The target was an archaeal transcriptional regulator of the PadR family.

Target sequence: MPRGRKPYSIVRKRIIDILFLLGKAYGYEVYKIYNHVFPKVSQRLIYYHLRKGAALGEIKINKITKESGNFSWGDSAEKIYYEIGENANPRINLCVKKYLKKIGRL

Starting nanobody, numbered sequentially along the chain: QVQLQESGGGLVQPGGSLRLSCAASGSTAGIKLMGWYRQDPGKGRELVALINRRGIAAYAGSVKGRFTISRDNAKNTVYLEMSSLKPEDTAVYYCNAPSQDRYGRPSEFWGQGTQVTVSS

Modelled complex:
């Protein structure tokens, strides 16, 4: 039996279901999709669970370095996107699927 | 621009097993998600299983533990291994690949279906 761990979070489970269908996404995209489909949560809670999921291998964090030059504000920028991790056990969430088809992301 | 061809359906006794295949051809580079649906006569199509490009899968509750979806990226083929089949699994099984055209508009590709009949 697990010891010293809280029960599996419904918020993180929903995030995993979103990433499974969406593929890769920025954290803000996950936040916006979540709040359109499910009862609203804070952006801070979304990012907390993205990082927690990454620590558990349920979510994979990737950095994409934008090519340098041409940016008026600096030399380069890193973008962080998320995708489903190897330890995830996603569900088929039909509400998420319907919404993603509606907005052209699926 | 994508063609999906299912195979592997047939008649099987309860408790038996079948393996369905779905070969994708044409402009397949944009396919990120493939799946299996099934349909009884006069009813809508029920989503059975989905698999993404990295091979991570999700299942409908009615088939979880009995069905396994997998893919062979080199062959652009997705499989559905069905075991412990029940009469209620009798349906036409369709392969599906949601996609987008070059303008970002949603598009879906479907196979012609393969019949699975579970009967004693």
């Amino acid at each position: 039996m697990p010891r010293g761990r809280k029960p599996y979070s419904i918020v993180r489970k929903r995030i995993i279901d979103i990433l499974f269908l969406l593929g890769k996404a920025y954290g803000y995209e996950v936040y916006k999709i979540y709040n359109h489909v499910f009862p609203k949560v804070s952006q801070r809670l979304i990012y907390y669970h993205l990082r927690k999921g990454a620590a558990l291998g349920e979510i994979k964090i990737n950095k994409i370095t934008k090519e340098s030059g041409n940016f008026s504000w600096g030399d380069s920028a890193e973008k962080i996107y998320y995708e489903i991790g190897e330890n995830a056990n996603p569900r088929i969430n039909l509400c998420v699927k319907k919404y993603l088809k509606k907005i052209g992301r699926l | 621009q994508v063609q999906l061809q299912e195979s592997g359906g047939g008649l099987v006794q309860p408790g038996g097993s079948l393996r369905l295949s779905c070969a994708a051809s044409g402009s397949t580079a944009g396919i990120k998600l493939m799946g299996w649906y099934r349909q009884d006569p006069g009813k809508g199509r029920e989503l059975v299983a989905l698999i993404n490009r990295r091979g991570i899968a999700a299942y409908a509750g009615s088939v979880k533990g009995r069905f396994t979806i997998s893919r062979d990226n080199a062959k652009n083929t997705v499989y559905l291994e069905m075991s412990s089949l029940k009469p209620e699994d009798t349906a036409v099984y369709y392969c599906n690949a949601p996609s987008q055209d070059r303008y970002g508009r949603p598009s879906e590709f479907w196979g012609q279906g393969t019949q699975v009949t579970v009967s004693s």

All structures and changes in binding described here were predicted by computer, and none was measured in the lab.

The first design made two mutations in the nanobody's CDR2, isoleucine 56 to lysine and tyrosine 59 to lysine. Ile56 lay against the target's Phe20, Ile84 and Pro90, while Tyr59 only grazed its Ile92. The design ranked worse than the start, which remained the current lead. Lys56 hydrogen-bonded to the target backbone at Glu86 and Ala88 but left Phe20, and Lys59 remained peripheral. The new bonds may not have repaid the lost hydrophobic contact, though either mutation could have been responsible.

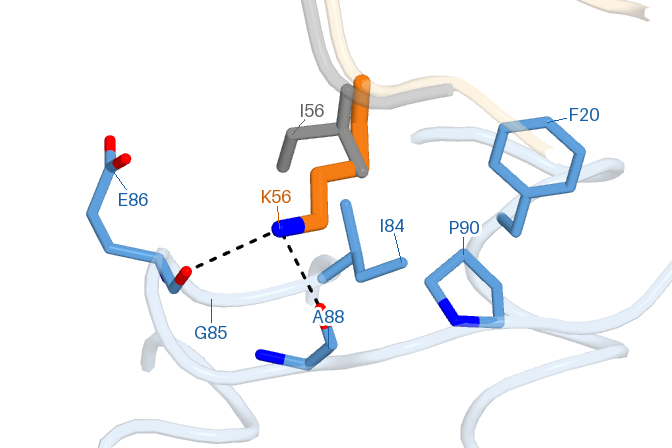
Isoleucine 56 to lysine, with the old side chain in gray, the new one in orange and target residues, including Phe20, Ile84, Glu86 and Ala88, in blue. Throughout, dashed lines are the polar contacts of just the one model drawn; only those that persist from model to model count as bonds in the text.

The next design changed alanine 58 to arginine in CDR2, where the methyl group nestled against the target's Phe20, Pro90 and Arg91. It ranked far lower than the start. No reliable binding pose emerged, plausibly because a long, charged side chain could not fit this snug site.

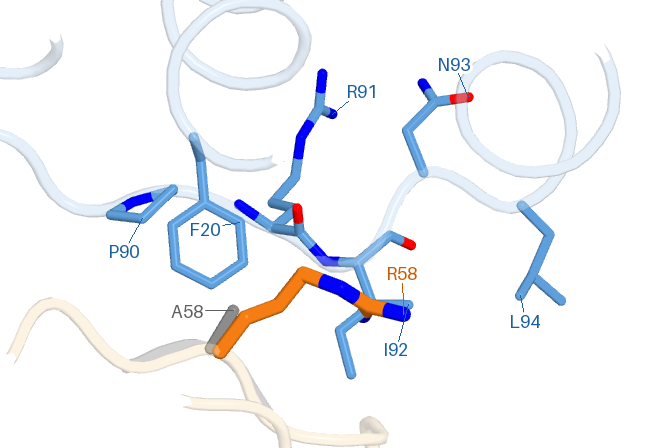
Alanine 58 to arginine, laid onto the earlier pose near the target's Phe20, Pro90 and Arg91.

Asparagine 52 to phenylalanine replaced a small polar CDR2 residue that rested on the target's Phe20. This was expected to hurt binding badly. The complex could not be modelled with confidence, suggesting that there was too little room for a ring here.

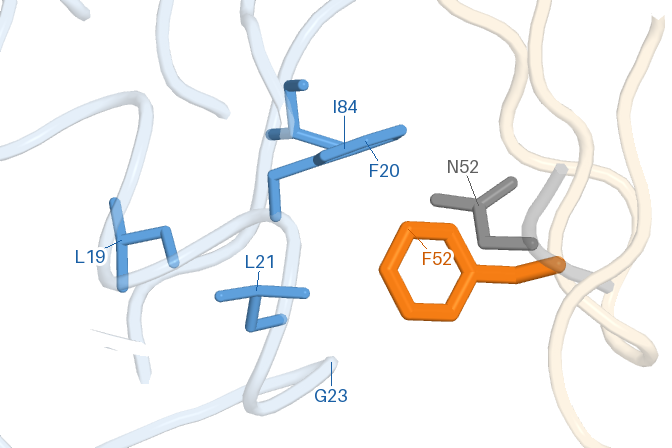
Asparagine 52 to phenylalanine, near the target's Phe20, Leu21 and Ile84.

Alanine 58 to proline returned to the site beside the target's Phe20, Pro90 and Arg91. The design ranked far worse than the start. Pro58 kept Phe20 and Arg91 and traded Pro90 for Ile92, while the nanobody's Leu33 reached Phe20. These contacts did not explain the drop, but proline is bulkier than alanine and may also have strained the backbone.

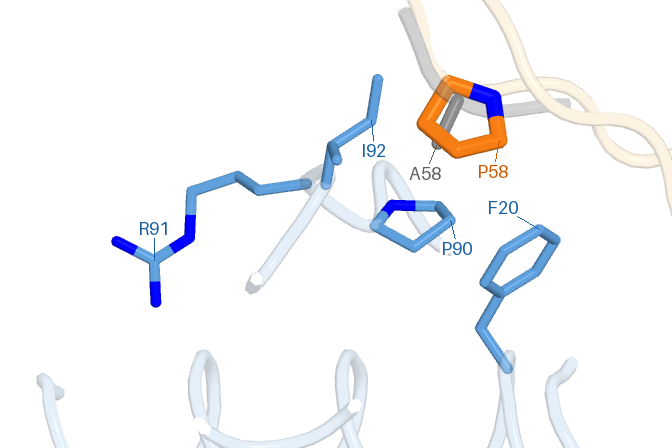
Alanine 58 to proline, with the target's Phe20, Pro90, Arg91 and Ile92.

Another CDR2 design combined arginine 53 to lysine with isoleucine 56 to phenylalanine. Arg53 had no lasting contact with the target, whereas Ile56 touched its Phe20, Ile84 and Pro90. The pair outperformed the start in silico and became the current lead, carrying both mutations forward.

Lys53 also stayed clear of the target. Phe56 retained Phe20 and Ile84 and lay along Gly85 and Glu86 instead of Pro90. Elsewhere, the nanobody's Asn52 gained a hydrogen bond to the backbone of Phe20, its Leu33 reached the target's Leu106, and its Leu50 met Lys97. A flat ring might suit the exposed backbone around a glycine, but this design alone could not separate the two mutations.

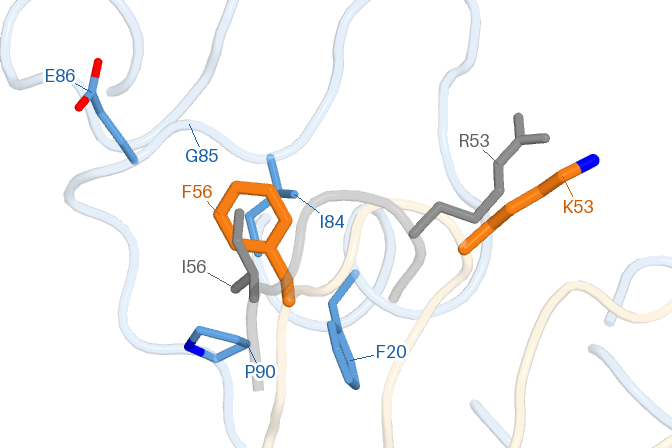
Isoleucine 56 to phenylalanine, made with arginine 53 to lysine, near the target's Phe20, Ile84, Gly85 and Glu86.

Asparagine 52 to leucine was then paired with alanine 57 to valine. In the current lead, Asn52 both touched the target's Phe20 and bonded to its backbone, while Ala57 merely brushed Phe20 and Pro90. The design ranked far lower and had no dependable pose. Leucine resembles asparagine in size but its side chain cannot hydrogen-bond, a possible cause, although the valine may have contributed.

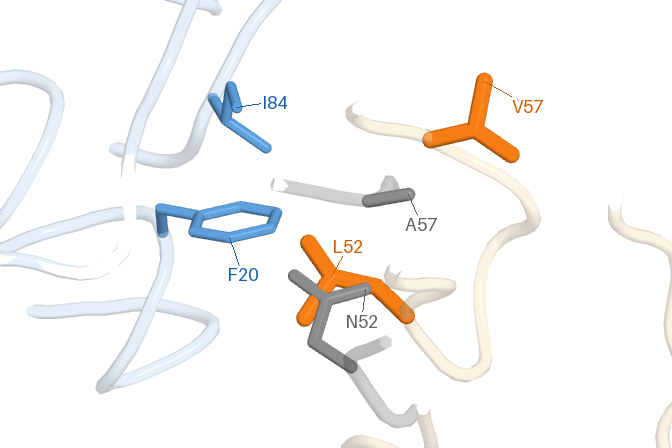
Asparagine 52 to leucine, made with alanine 57 to valine, near the target's Phe20 and Ile84.

Phenylalanine 56 to valine shrank the side chain that covered the target's Phe20, Ile84, Gly85 and Glu86. It underperformed the current lead in silico by a wide margin. Val56 touched Phe20, Ile84 and Pro90 but missed Gly85 and Glu86. The Asn52 hydrogen bond also disappeared, as did contacts from the nanobody's Leu33 to the target's Leu21 and from its Pro106 to Lys101. The ring seemed to help seat the wider interface.

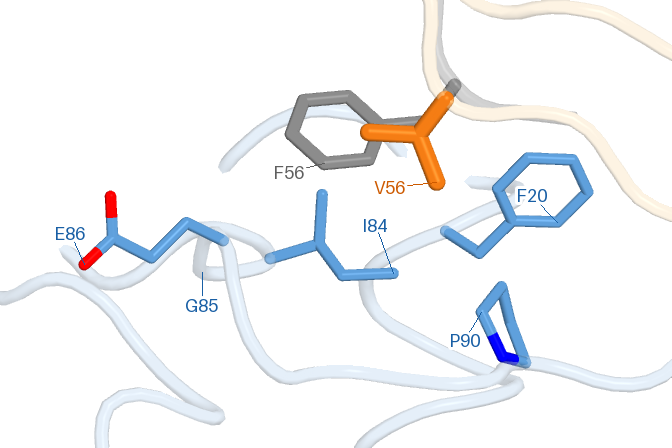
Phenylalanine 56 to valine, beside the target's Phe20, Ile84, Gly85, Glu86 and Pro90.

The following design joined leucine 33 to glutamine, in CDR1, with alanine 57 to isoleucine. Leu33 sat against the target's Leu21 and Leu106, and Ala57 was at the fringe of the interface. Together the mutations were expected to hurt considerably, and no convincing pose was found. A polar amide probably suited those leucines poorly, though added bulk at position 57 could also have mattered.

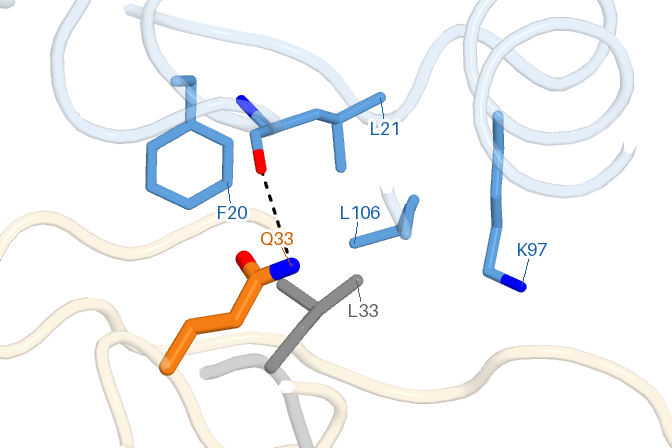
Leucine 33 to glutamine, near the target's Phe20, Leu21 and Leu106.

Arginine 54 to threonine altered a CDR2 residue that formed a salt bridge with the target's Glu83 and a hydrogen bond to the backbone of Ile84, while lying near the like-charged Lys60. The design ranked worse than the current lead. Thr54 made no persistent target contact, so arginine's reach and charge apparently outweighed any repulsion from Lys60.

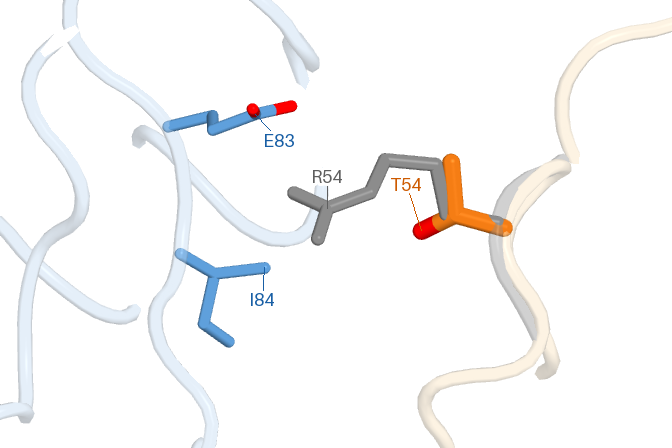
Arginine 54 to threonine, with the target's Glu83 and Ile84.

Alanine 58 to leucine enlarged the residue that, in the current lead, touched the target's Phe20 and Arg91. The result ranked much lower. Leu58 added Pro90 and Ile92, and Phe56 also reached Pro90, but the nanobody's Leu47 and Leu50 lost the target's Lys97, and its Leu33 lost Leu21. As with arginine and proline, the site seemed intolerant of anything larger than alanine, with local gains coming at the expense of the fit elsewhere.

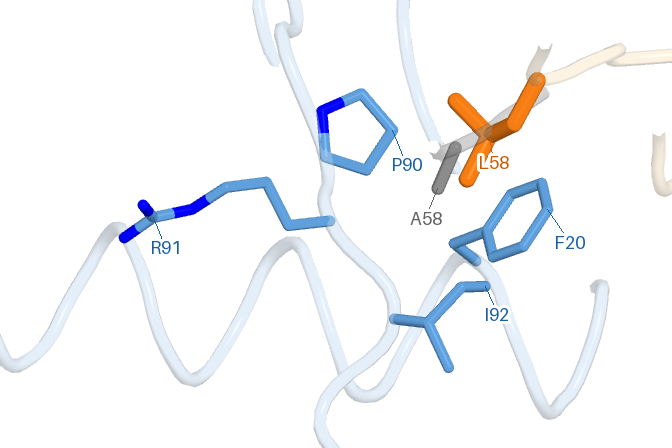
Alanine 58 to leucine, among the target's Phe20, Pro90, Arg91 and Ile92.

Phenylalanine 56 to glutamine came with tyrosine 59 to arginine, changing both the ring on the target's Phe20 and Ile84 to Glu86 and a residue that skimmed its Ile92. This design ranked far worse. Gln56 held only Phe20 and Ile84, Arg59 stayed marginal, and the nanobody's Asn52 no longer rested on Phe20. Losing the ring was a likely cause, but the arginine's share was unknown.

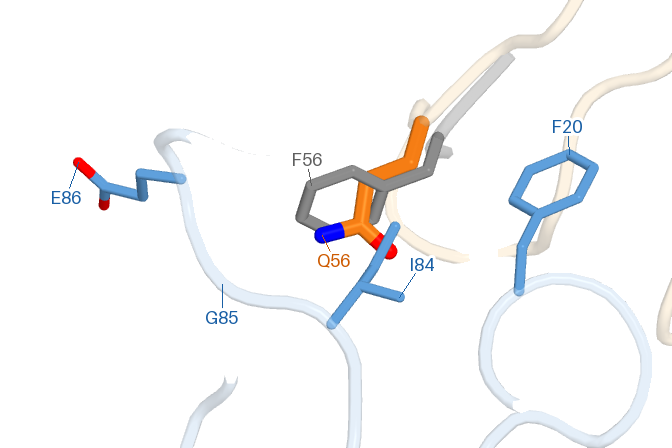
Phenylalanine 56 to glutamine, near the target's Phe20, Ile84, Gly85 and Glu86.

Phenylalanine 56 to isoleucine put the original residue back against the target's Phe20 and Ile84 while keeping Lys53. It underperformed the current lead in silico. Ile56 shifted from Gly85 and Glu86 to Pro90, and the Asn52 hydrogen bond vanished, along with the nanobody's Leu33 contact to Leu21 and Leu50 contact to Lys97. By isolating position 56, this design indicated that the phenylalanine had contributed to the earlier gain.

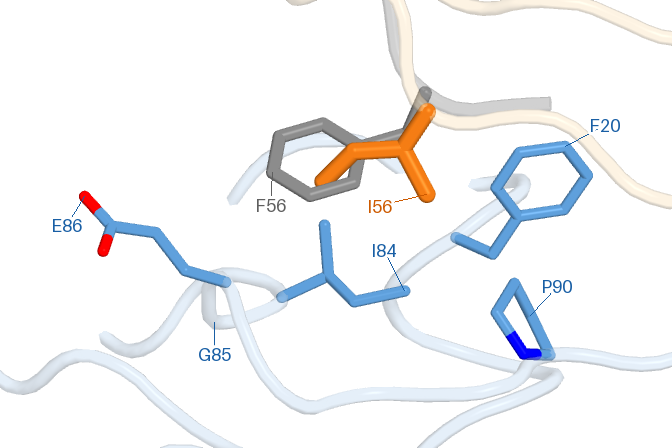
Phenylalanine 56 to isoleucine, with the target's Phe20, Ile84, Gly85, Glu86 and Pro90.

Next came phenylalanine 56 to asparagine with alanine 57 to arginine, replacing the same ring and its neighbor, which scarcely met the target's Phe20 and Pro90. The combination was expected to hurt greatly. Asn56 kept Phe20 and Ile84 but fell short of Gly85 and Glu86, and Arg57 added no firm contact. This fit a preference for a broad ring at position 56, without excluding a cost from the arginine.

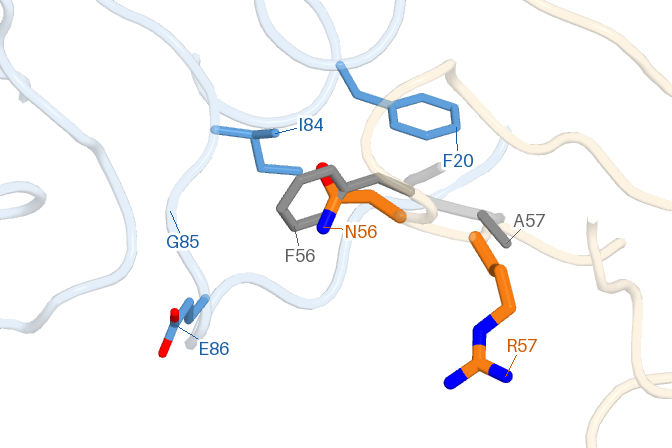
Phenylalanine 56 to asparagine, made with alanine 57 to arginine, near the target's Phe20, Ile84, Gly85 and Glu86.

Leucine 50 to glutamate placed a charge in CDR2 where the leucine had touched the target's Phe20, Ile92 and Lys97. The design ranked better and took over as the current lead, with Glu50 joining Lys53 and Phe56.

Glu50 stayed against Phe20, gave up Ile92 and formed a salt bridge with Lys97. The nanobody's Leu33 gained Phe20, while its Leu47 lost Lys97. Glutamate probably suited this spot because its methylene groups could still rest on the ring while its carboxylate paired with the lysine, something leucine could not do.

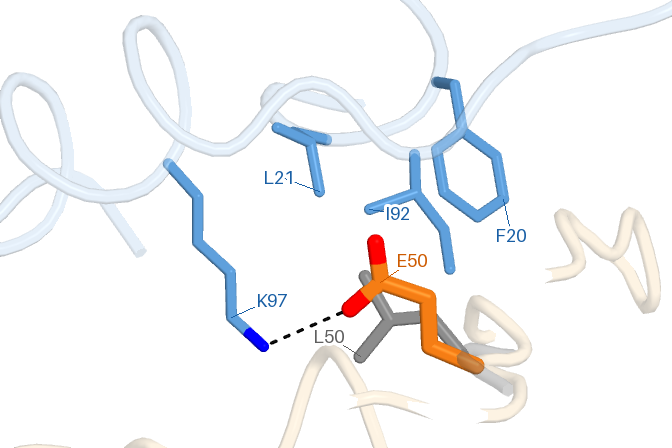
Leucine 50 to glutamate, with the target's Phe20, Leu21, Ile92 and Lys97.

On this new lead, leucine 33 to valine was combined with asparagine 96 to phenylalanine in CDR3. Leu33 now contacted the target's Phe20, Leu21 and Leu106, while Asn96 lay just within reach of its Lys97. The design ranked far lower, with no trustworthy pose. Valine may have been too short to span the hydrophobic patch, or the new ring may have crowded Lys97.

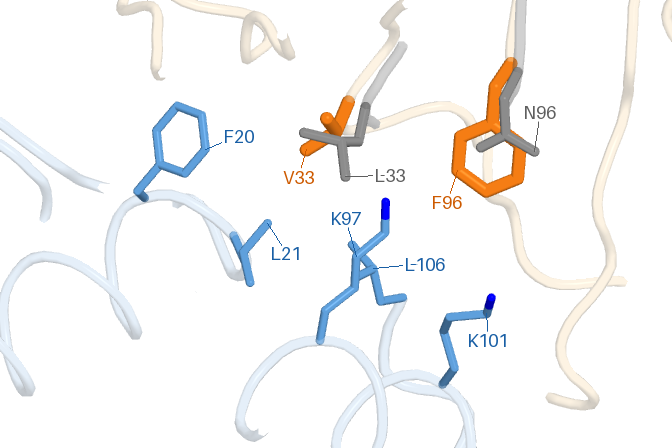
Leucine 33 to valine and asparagine 96 to phenylalanine, near the target's Phe20, Leu21, Lys97 and Leu106.

Leucine 33 to proline and phenylalanine 56 to tyrosine changed the residues on the target's Leu21 and Leu106 and on its Ile84 to Glu86, both of which also touched Phe20. In silico, the pair underperformed severely and could not be placed reliably on the target. Proline may have shortened the reach of CDR1 or distorted it, so the design said little about tyrosine alone.

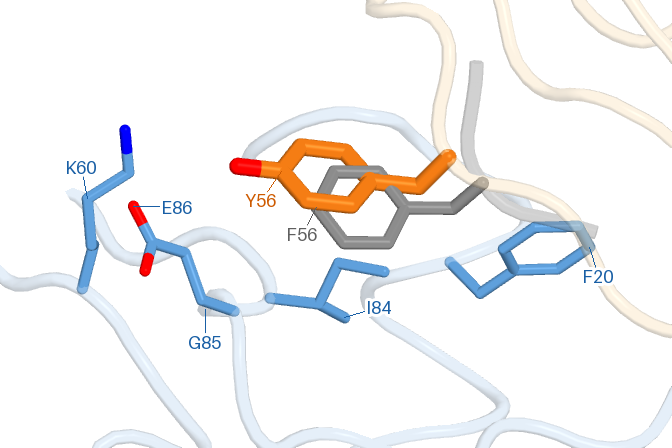
Phenylalanine 56 to tyrosine, near the target's Phe20, Lys60, Ile84, Gly85 and Glu86.

Isoleucine 51 to arginine accompanied asparagine 52 to leucine. Ile51 had no regular target contact, while Asn52 supplied the hydrogen bond to the backbone of the target's Phe20. The design ranked far worse, and its pose was uncertain. Every replacement of Asn52 had removed its polar amide, which pointed to a common cause, although an arginine at position 51 might also have disturbed the nanobody's fold.

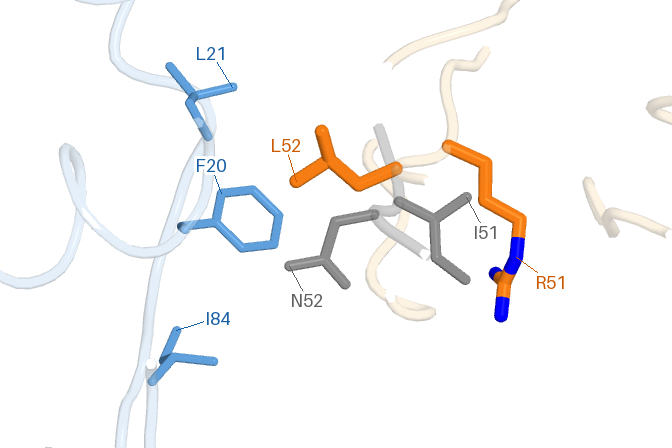
Asparagine 52 to leucine, made with isoleucine 51 to arginine, near the target's Phe20, Leu21 and Ile84.

In CDR3, asparagine 96 to arginine was tried with proline 106 to isoleucine. Asn96 lightly touched the target's Lys97, and Pro106 brushed its Lys101, Lys102 and Gly104. These mutations were expected to hurt substantially. Ile106 met the target's Leu106 and the nanobody's Leu47 regained Lys97, but Arg96 sat near the positive Lys97 and Lys101. In CDR1, Lys32 lost its hydrogen bond to the backbone of the target's Arg105, and Leu33 lost Phe20 and Leu21. Charge repulsion, a reshaped loop or both could have been responsible.

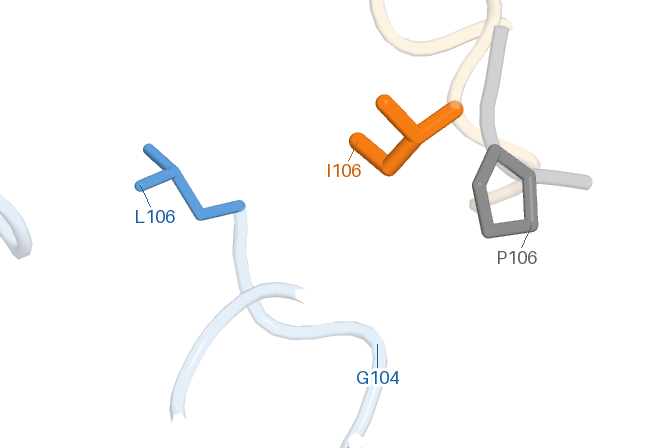
Proline 106 to isoleucine, with the old nanobody laid onto the new pose near the target's Gly104 and Leu106.

Phenylalanine 56 to isoleucine was then repeated with Glu50 present, removing the ring from the target's Phe20, Ile84, Gly85 and Glu86. It ranked lower than the current lead. Ile56 again exchanged Gly85 and Glu86 for Pro90, this time without losses elsewhere, suggesting that the ring's own contacts mattered.

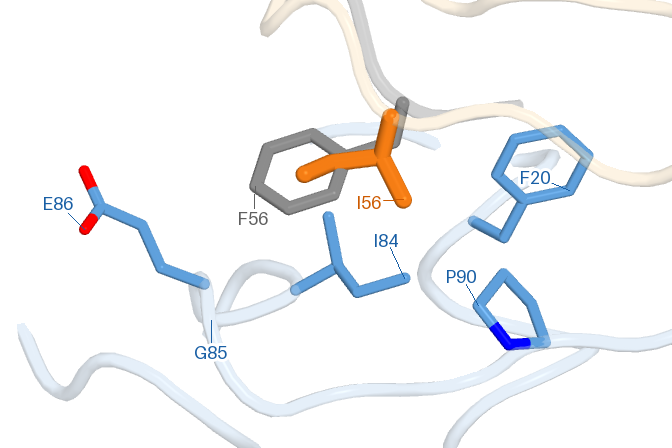
Phenylalanine 56 to isoleucine in the Glu50 design, beside the target's Phe20, Ile84, Gly85, Glu86 and Pro90.

The best design overall therefore carried leucine 50 to glutamate, arginine 53 to lysine and isoleucine 56 to phenylalanine. It ranked far better than the start, and its interface was predicted with confidence.

Final nanobody: QVQLQESGGGLVQPGGSLRLSCAASGSTAGIKLMGWYRQDPGKGRELVAEINKRGFAAYAGSVKGRFTISRDNAKNTVYLEMSSLKPEDTAVYYCNAPSQDRYGRPSEFWGQGTQVTVSS

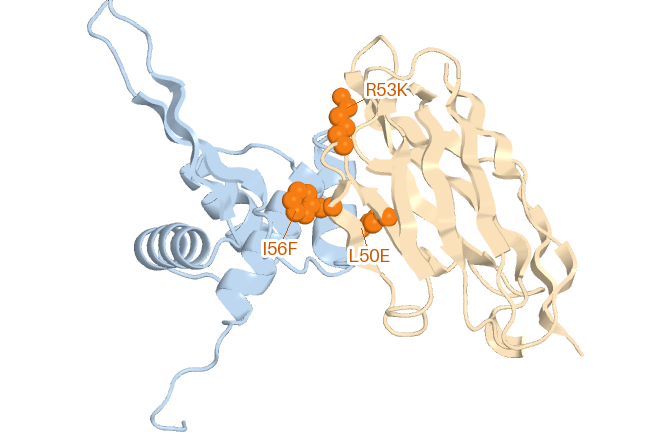
The final complex, with the target in pale blue, the nanobody in pale orange and side chains that differ from the start as orange spheres.

The predictions favored a binder that closely surrounded the target's Phe20. That meant a phenylalanine at nanobody position 56 extending over Ile84, Gly85 and Glu86, a small alanine at 58, and an asparagine at 52 bonding to the target backbone. Leucine at 33 covered Phe20, Leu21 and Leu106, though it was never mutated alone.

Around this core, the predictions favored complementary charges: glutamate at 50 for the target's Lys97 and arginine at 54 for its Glu83. The nanobody's Glu108 paired with Lys101, Tyr37 bonded to Lys97, Lys32 and Gln100 bonded to the target backbone, and Leu47 and Pro98 added hydrophobic contact, but none of these was varied. Lys53 had no demonstrated role.

The predictions argued against enlarging position 58, making 52 hydrophobic, shortening 54 and putting smaller side chains at 56. Paired mutations suggested, less firmly, avoiding polar residues at 33 and 56 and positive charge near the target's Lys97 and Lys101.